# Substitutions in a helical minibinder against a DUF2383 domain protein

The starting design is an 89-residue minibinder that lays its first helix across a largely helical face of its target, a DUF2383 domain-containing protein from Eubacteriales.

Target sequence: MSADAEMLNFVYQNSQMGVETLNQLLPMIDNEAFKKRIEAQLKEYKQIHEEAKELLNRHGYDEKGIGALEKIMTYLMIDMKTLMDKSSSHIAEMLIQGSNMGIIDAVKRINQYEKEAEKEVTALMKRLLKFEENNVERLKDAL

Starting design: SNEEDEKKKKIIRKEMRATKKAKDGYMMAAMRALVELNNTKDKLKEAGGDDEKLKKKIAALEKEVAYNKKEAEKQLKKAKELTKEEKKL

Co-folded model of the target and the binder:
């Protein structure tokens, strides 16, 4: 798989995971200010996901999404909805953990592929990276 | 006494918080393993289904998913037991 395809499919999968995670968590959020912040994150994940899809198609690469992600996420989230602490603090902690993992994975791919990848592909990855870094910083005050 | 009950509740709540954090960690690990499993299955399909290294990696990832799911379920069961103990106080 080419450097462009590796980077674009990571962006595609990481944003797919972000969209599904937030879709599962949003109904559990009662605090309106916190909910609006999470809705803004969801909107940006969707935009990044669509841009990755467009670049994959324009370059003629397959979209390698995570199959059955909704079913998998629902299975993992079922017990959380019944017993988990639904506070903004707990949700923020979970989201920070997920964003930090995405940051690490994005940086590894930039280090590995940046010299080989097209500028527009690298720019989208760096947009995702900055977005995830901002998510972590913006969620800290909700801990 | 009320003071003894409140001390026991604080201990239970601390343990409950640790249990919930452990569950979240196992869930995140299971999700990451499922993503890698999906990607590895795609690589095996591209290789024509006959790559023994990829087959071994898939088997290891399936075990990792199962392990993390099982550990998350153990933490959830413990959280249910702690909730019952707190209600008795």
């Amino acid at each position: 798989m080419s450097a462009d395809a590796e980077m674009l499919n990571f962006v595609y999968q990481n944003s797919q995971m972000g969209v599904e995670t937030l879709n599962q968590l949003l109904p559990m959020i009662d605090n309106e200010a916190f909910k609006k912040r999470i809705e803004a994150q969801l909107k940006e994940y969707k935009q990044i996901h669509e841009e990755a899809k467009e670049l994959l198609n324009r370059h003629g690469y397959d979209e390698k999404g995570i199959g059955a992600l909704e079913k998998i996420m629902t299975y993992l989230m079922i017990d959380m909805k019944t017993l988990m602490d639904k506070s903004s603090s707990h949700i923020a902690e979970m989201l920070i953990q997920g964003s930090n993992m995405g940051i690490i994975d994005a940086v590894k791919r930039i280090n590995q592929y940046e010299k080989e990848a097209e500028k527009e592909v690298t720019a989208l990855m760096k947009r995702l990276l900055k977005f995830e870094e901002n998510n972590v910083e913006r969620l800290k005050d909700a801990l | 006494s009320n003071e003894e009950d409140e001390k026991k509740k604080k201990i239970i709540r601390k343990e409950m918080r640790a249990t919930k954090k452990a569950k979240d960690g196992y869930m995140m690990a299971a999700m990451r393993a499922l993503v890698e499993l999906n990607n590895t299955k795609d690589k095996l399909k591209e290789a024509g289904g006959d790559d023994e290294k990829l087959k071994k990696k898939i088997a290891a990832l399936e075990k990792e998913v199962a392990y993390n799911k099982k550990e998350a379920e153990k933490q959830l069961k413990k959280a249910k037991e702690l909730t019952k103990e707190e209600k008795k106080l």

Along that first helix, binder Met27, Met28, Met31, Leu34 and Val35 meet a nonpolar surface that includes target Met17, Ile66, Ile72, Met73, Leu76 and Met101. Hydrogen bonds and salt bridges surround them, and the binder's second helix rests against target Tyr75, Asp79 and Leu83.

All structures and binding effects described here are computed, not measured. Each variant makes one substitution in the template, the best design so far, and is compared with it.

## V35K

V35K is predicted to bind more weakly than the starting design. Binder Val35 sits against target Ile66, whereas the lysine variant cannot be placed reliably on the target. A long, charged side chain probably suits this nonpolar contact poorly, and valine stays.

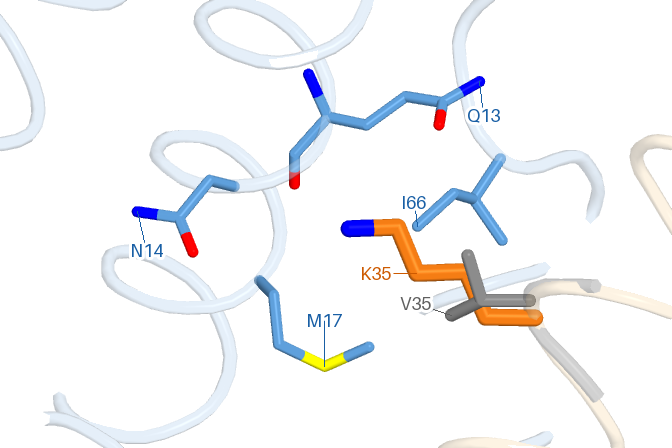
V35K laid onto the earlier design's pose, with the old side chain in gray, the new one in orange, and target Gln13, Asn14, Met17 and Ile66 in blue. Only one of the repeated predictions is pictured each time, with dashes for its possible hydrogen bonds; the text goes by what most predictions agree on, which may be fewer bonds.

## K23L

With K23L, the modelled interaction is essentially unchanged. Binder Lys23 leans on target Met84, while leucine meets Met80 instead, and binder Met27 and Met28 pick up target Met77 and Gly98, respectively. Trading one methionine partner for another appears to be an even exchange, so the template keeps lysine.

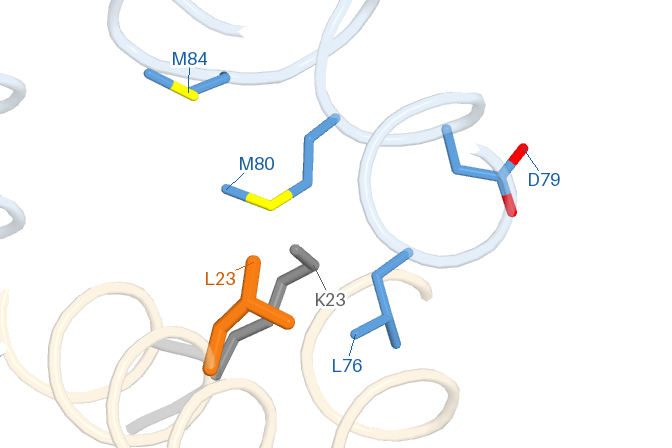
K23L beside target Leu76, Asp79, Met80 and Met84.

## M27W

M27W brings no clear predicted gain or loss and is set aside. Tryptophan keeps the contact of binder Met27 with target Leu76 and also reaches Met73 and Met80. The binder shifts, gaining contacts that include a salt bridge from its Lys43 to target Glu6, but its Asn38 loses a hydrogen bond to the backbone of target Gly65. The large ring seems to be accommodated without improving the overall fit.

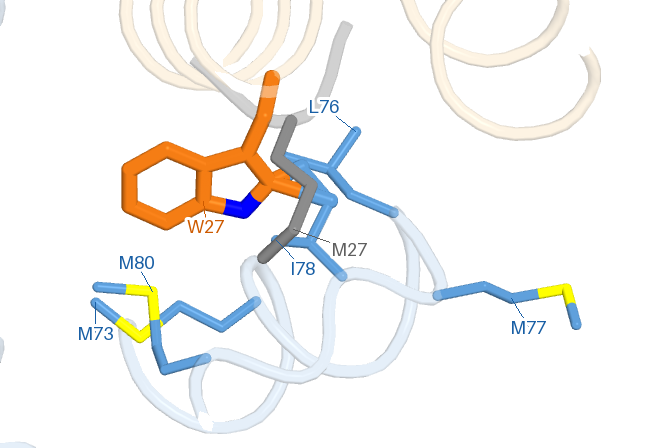
M27W with target Met73, Leu76, Met77, Ile78 and Met80.

## K23F

K23F is predicted to bind about as tightly as the template. Phenylalanine touches both target Met80 and Met84, where lysine reaches only Met84. Extra nonpolar contact here apparently counts for little, and the substitution is not kept.

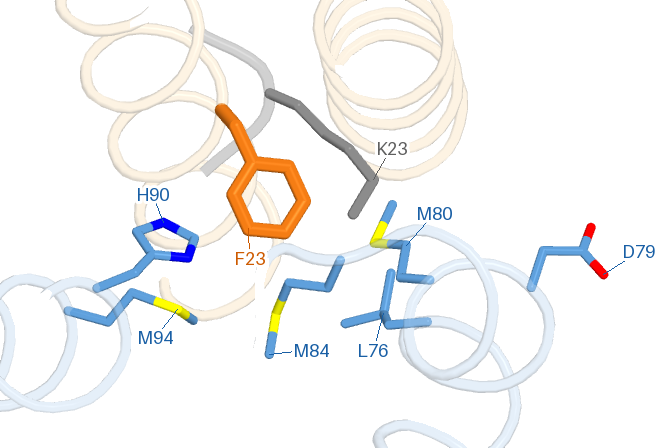
K23F among target residues including Asp79, Met80 and Met84.

## R32P

R32P leaves predicted binding about the same, and arginine stays. Binder Arg32 lies against target Met101 and forms a salt bridge with Asp105, while proline only grazes Met101. The binder settles differently: its Lys20 reaches target Leu83 and its Lys23 hydrogen-bonds to the target backbone at Met80 and Thr82, while its Leu76 leaves target Asp79. The new contacts may offset the losses, although proline is ordinarily a risk within a helix.

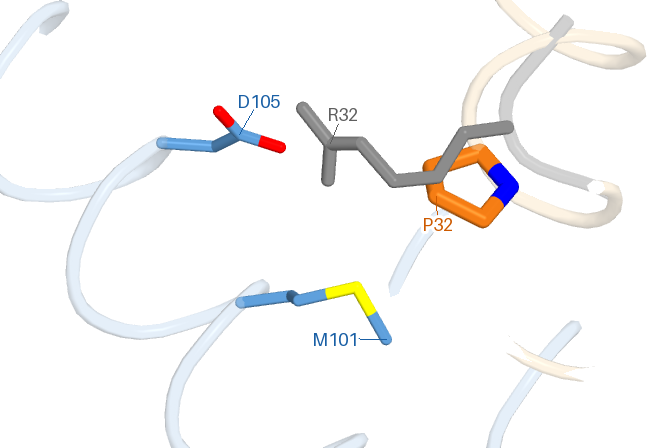
R32P with target Met101 and Asp105.

## K21T

K21T gives a large predicted gain and becomes the template. Binder Lys21 forms a salt bridge with target Glu93. Threonine instead nestles against Glu93 and hydrogen-bonds to it, while its backbone bonds to target Gln97.

The binder also moves. Its Met28 gains target Met94, its Arg32 hydrogen-bonds to target Asn14, and its Glu36 pairs with target Arg109, at the cost of the bond from binder Asn38 to target Gly65. The shorter side chain plausibly lets the helix seat better along its length, which can be worth more than a salt bridge from a flexible lysine.

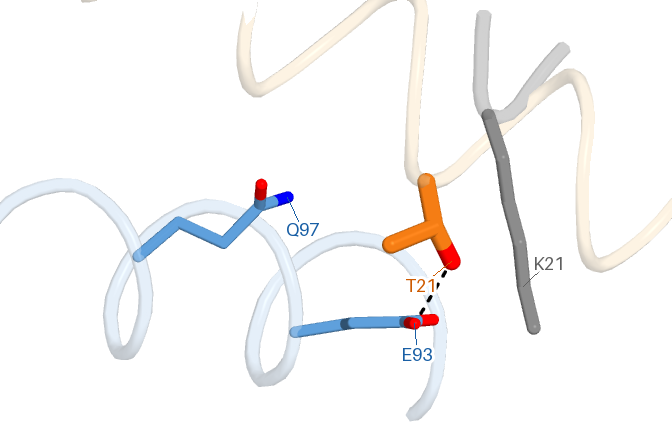
K21T with target Glu93 and Gln97.

## D24E

The modelled interaction gets stronger with D24E, making K21T/D24E the template. Like the aspartate, binder Glu24 hydrogen-bonds to target His90 and touches Met94, but it also lies against His90. Binder Arg17 gains contact with target Ser89. Glutamate's additional methylene probably improves the fit while preserving the charge and the hydrogen bond.

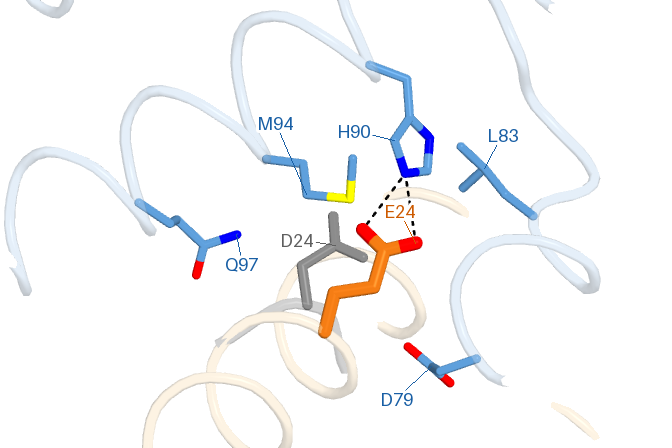
D24E with target Asp79, Leu83, His90, Met94 and Gln97.

## G25L

G25L produces a predicted loss and is dropped. Binder Gly25 only brushes target Gln97 and Met101. Leucine makes fuller contact with Gln97, but binder Arg17 no longer rests against target Ser89 and His90, nor binder Thr21 against target Glu93. The added bulk may prop the helix away from the target.

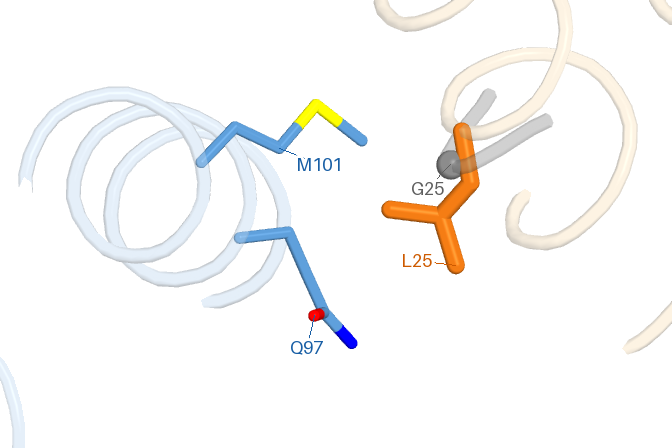
G25L with target Gln97 and Met101.

## R32V

R32V is predicted to bind far more weakly, so the template stands. Binder Arg32 now hydrogen-bonds to target Asn14, lies along Met17 and Met101, and pairs with Asp105. Valine has neither the reach nor the charge for this, and no dependable binding arrangement emerges. Since proline is tolerated in the starting design, the cost of losing arginine may depend on the template and on whether the binder can find another seating.

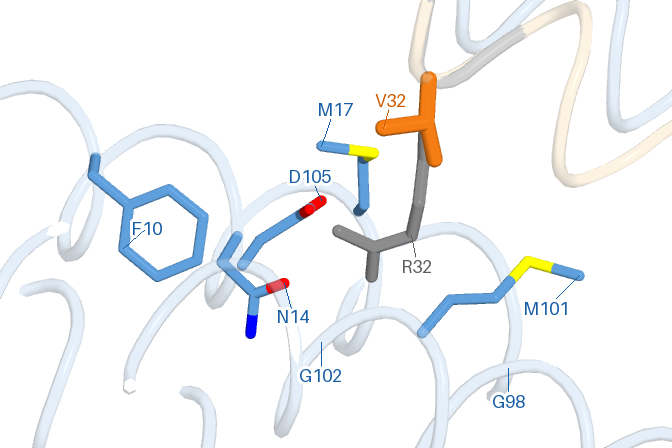
R32V laid onto the earlier design's pose, near target residues including Asn14, Met17, Met101 and Asp105.

## R17Y

With R17Y, the modelled interaction gets much weaker, and arginine is retained. Binder Arg17 forms salt bridges with target Asp85 and Glu93, hydrogen-bonds to the side chain and backbone of Ser89, and lies against Ser89 and His90. Tyrosine manages only contact with His90 and a hydrogen bond to Glu93, and binder Thr21 loses its backbone bond to target Gln97. A neutral ring seems a poor replacement for a positive group between acidic residues.

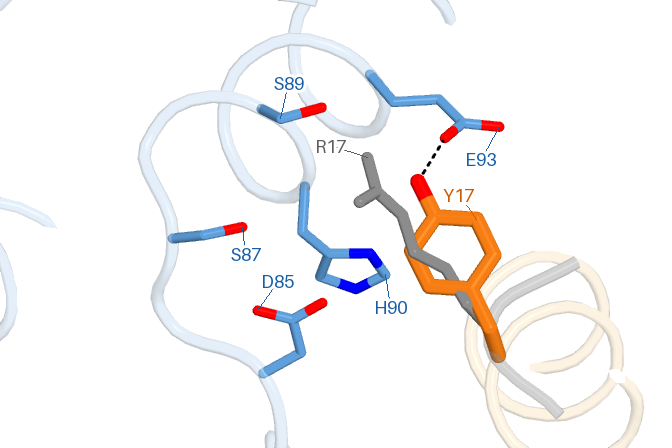
R17Y with target Asp85, Ser87, Ser89, His90 and Glu93.

## N39L

N39L causes a large predicted loss and is not carried forward. Binder Asn39 hydrogen-bonds to target Gln13, a bond that leucine's similarly sized but nonpolar side chain cannot make. That is a likely cause, although the variant's placement is too uncertain to show what happens instead.

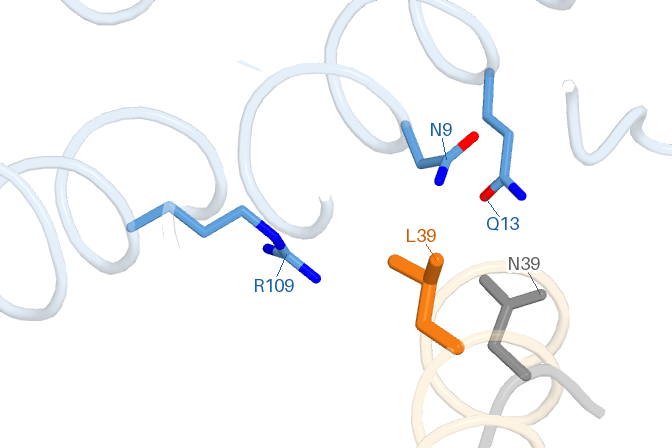
N39L with target Asn9, Gln13 and Arg109.

## V35M

V35M is expected to bind much more weakly and is discarded. In this template, binder Val35 just skims target Gln13, whereas methionine presses against Phe10, Gln13, Met17 and Ile66. Farther along the helix, binder Arg17 loses a hydrogen bond and close contact with target Ser89, and binder Thr21 loses its bond to target Gln97. Together with V35K, this suggests that long side chains here disturb the seating of the helix, even when they add local contacts.

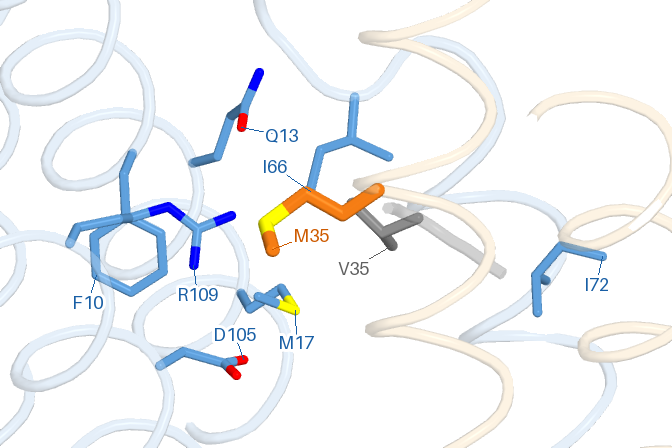
V35M among target residues including Phe10, Gln13, Met17 and Ile66.

## K20A

K20A is predicted to bind more tightly, and the template becomes K20A/K21T/D24E. Neither side chain does much directly: lysine grazes target Met84 and His90, and alanine grazes Asp79 and His90. Nearby, binder Lys23 gains target Asp79 and binder Met27 gains target Tyr75, although binder Glu24 comes close to the like charge of Asp79. The benefit is probably indirect, with a small, helix-favoring residue letting its neighbors approach the target.

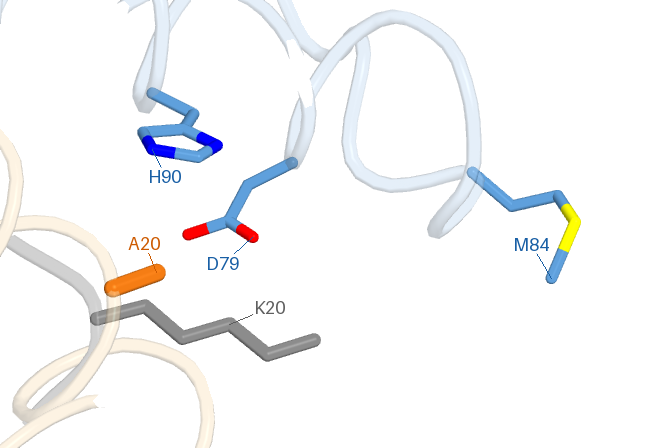
K20A with target Asp79, Met84 and His90.

## R17W

R17W weakens the modelled interaction and is not adopted. Tryptophan simply rests against target Asp85, giving up the arginine's salt bridges and its hydrogen bonds to target Ser89. New contacts elsewhere, including a salt bridge from binder Asp42 to target Lys64, do not make up the difference. As with tyrosine, aromatic bulk seems unable to replace the charged network.

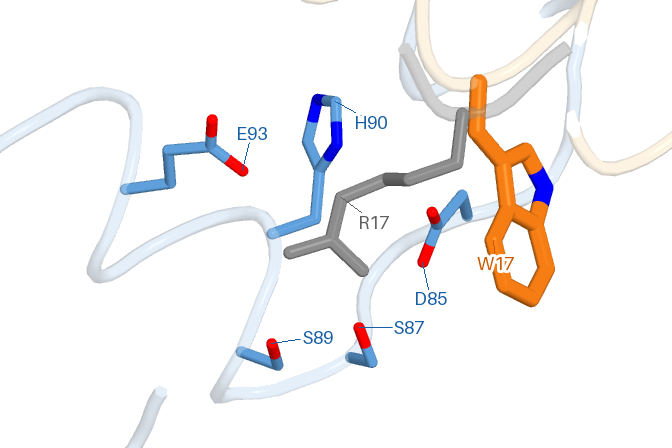
R17W with target Asp85, Ser87, Ser89, His90 and Glu93.

## M27F

Predicted binding holds steady with M27F, so methionine remains. Phenylalanine keeps the contacts with target Tyr75 and Leu76 and adds Ile72, while binder Met28 gains target Gly98. Taken with M27W, this suggests that the position accepts various large nonpolar side chains with little preference.

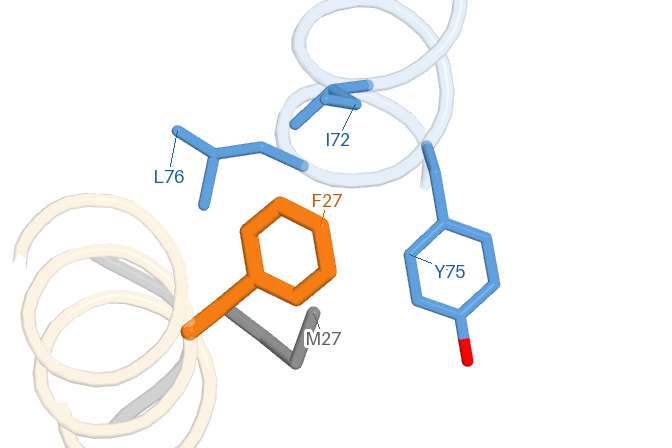
M27F with target Ile72, Tyr75 and Leu76.

## M31Q

M31Q brings a large predicted loss, leaving the template as it is. Binder Met31 nests among target Met17, Ile72 and Met73. Glutamine retains only Met17 of these and hydrogen-bonds to target Thr74. The binder shifts, and its Arg17 loses part of its hold on target Ser89 and His90. A polar amide is probably costly to bury in this hydrophobic patch, even with a hydrogen-bond partner.

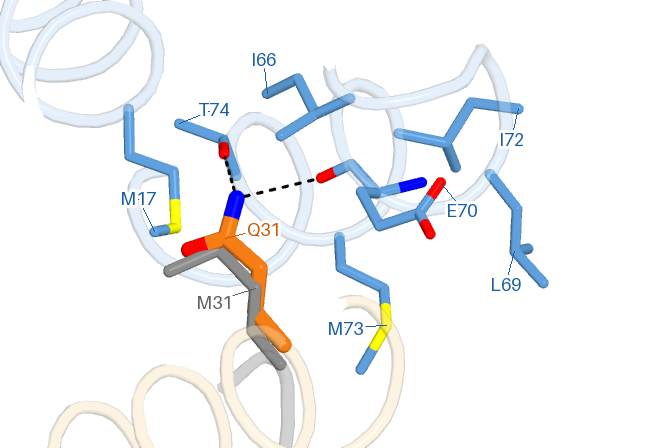
M31Q among target residues including Met17, Ile72, Met73 and Thr74.

## E15K

E15K makes no appreciable difference to predicted binding and is not kept. Neither glutamate nor lysine at binder position 15 makes a consistent contact with the target, which probably explains why the charge can be reversed.

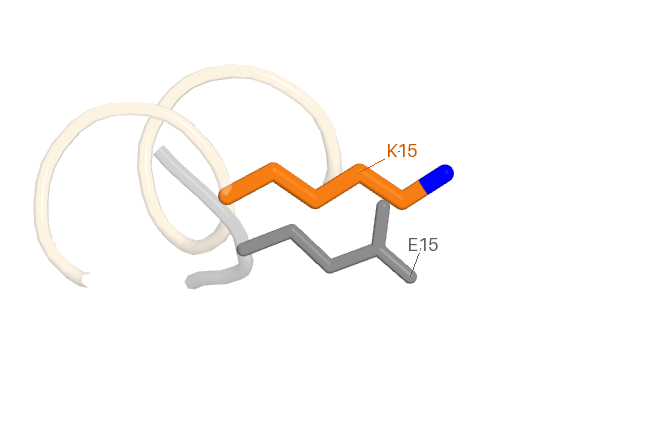
E15K, with no target residue near enough to be drawn.

## K23D

With K23D, the modelled interaction stays about as strong, and the template is unchanged. Binder Lys23 now forms a salt bridge with target Asp79, while aspartate touches Met80 instead. Nearby nonpolar contacts are both gained and lost, and binder Glu24 no longer sits close to Asp79. Relief of that repulsion may help balance the lost bridge, at a position that also tolerates leucine and phenylalanine.

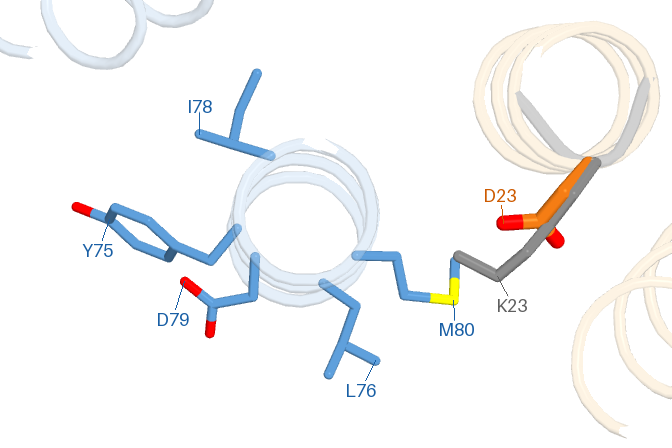
K23D with target Tyr75, Leu76, Ile78, Asp79 and Met80.

## K20A/K21T/D24E

The best design of the series carries K20A/K21T/D24E. It is predicted to bind far more tightly than the starting design, and its interface is modelled with confidence.

Final design: SNEEDEKKKKIIRKEMRATATAKEGYMMAAMRALVELNNTKDKLKEAGGDDEKLKKKIAALEKEVAYNKKEAEKQLKKAKELTKEEKKL

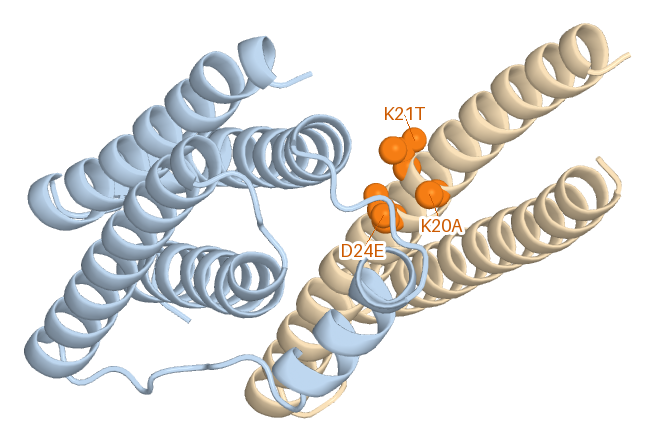
The whole final complex, with the target in pale blue, the binder in pale orange and the K20A/K21T/D24E side chains as orange spheres.

## What the target asks of a binder

The predictions favor a helix with a nonpolar center and polar anchors on either side. At the center, binder Met31 suits the patch formed by target Met17, Ile72 and Met73, supported by binder Met28 and a large nonpolar residue at position 27. On one side, binder Arg17 engages target Asp85, Ser89 and Glu93, binder Thr21 meets target Glu93 and Gln97, and binder Glu24 reaches target His90. On the other, binder Asn39 bonds to target Gln13, and binder Arg32, which appears important once Thr21 and Glu24 are present, links target Asn14 and Asp105.

Between these anchors, the models favor compact binder residues: alanine at 20, glycine at 25 and valine at 35. Positions 15 and 23 are indifferent to the substitutions tried. The predictions argue against aromatic rings at 17, a polar amide at 31, valine at 32, leucine at 39, and added bulk at 25 or 35, where a new local contact can come at the expense of anchors elsewhere on the helix.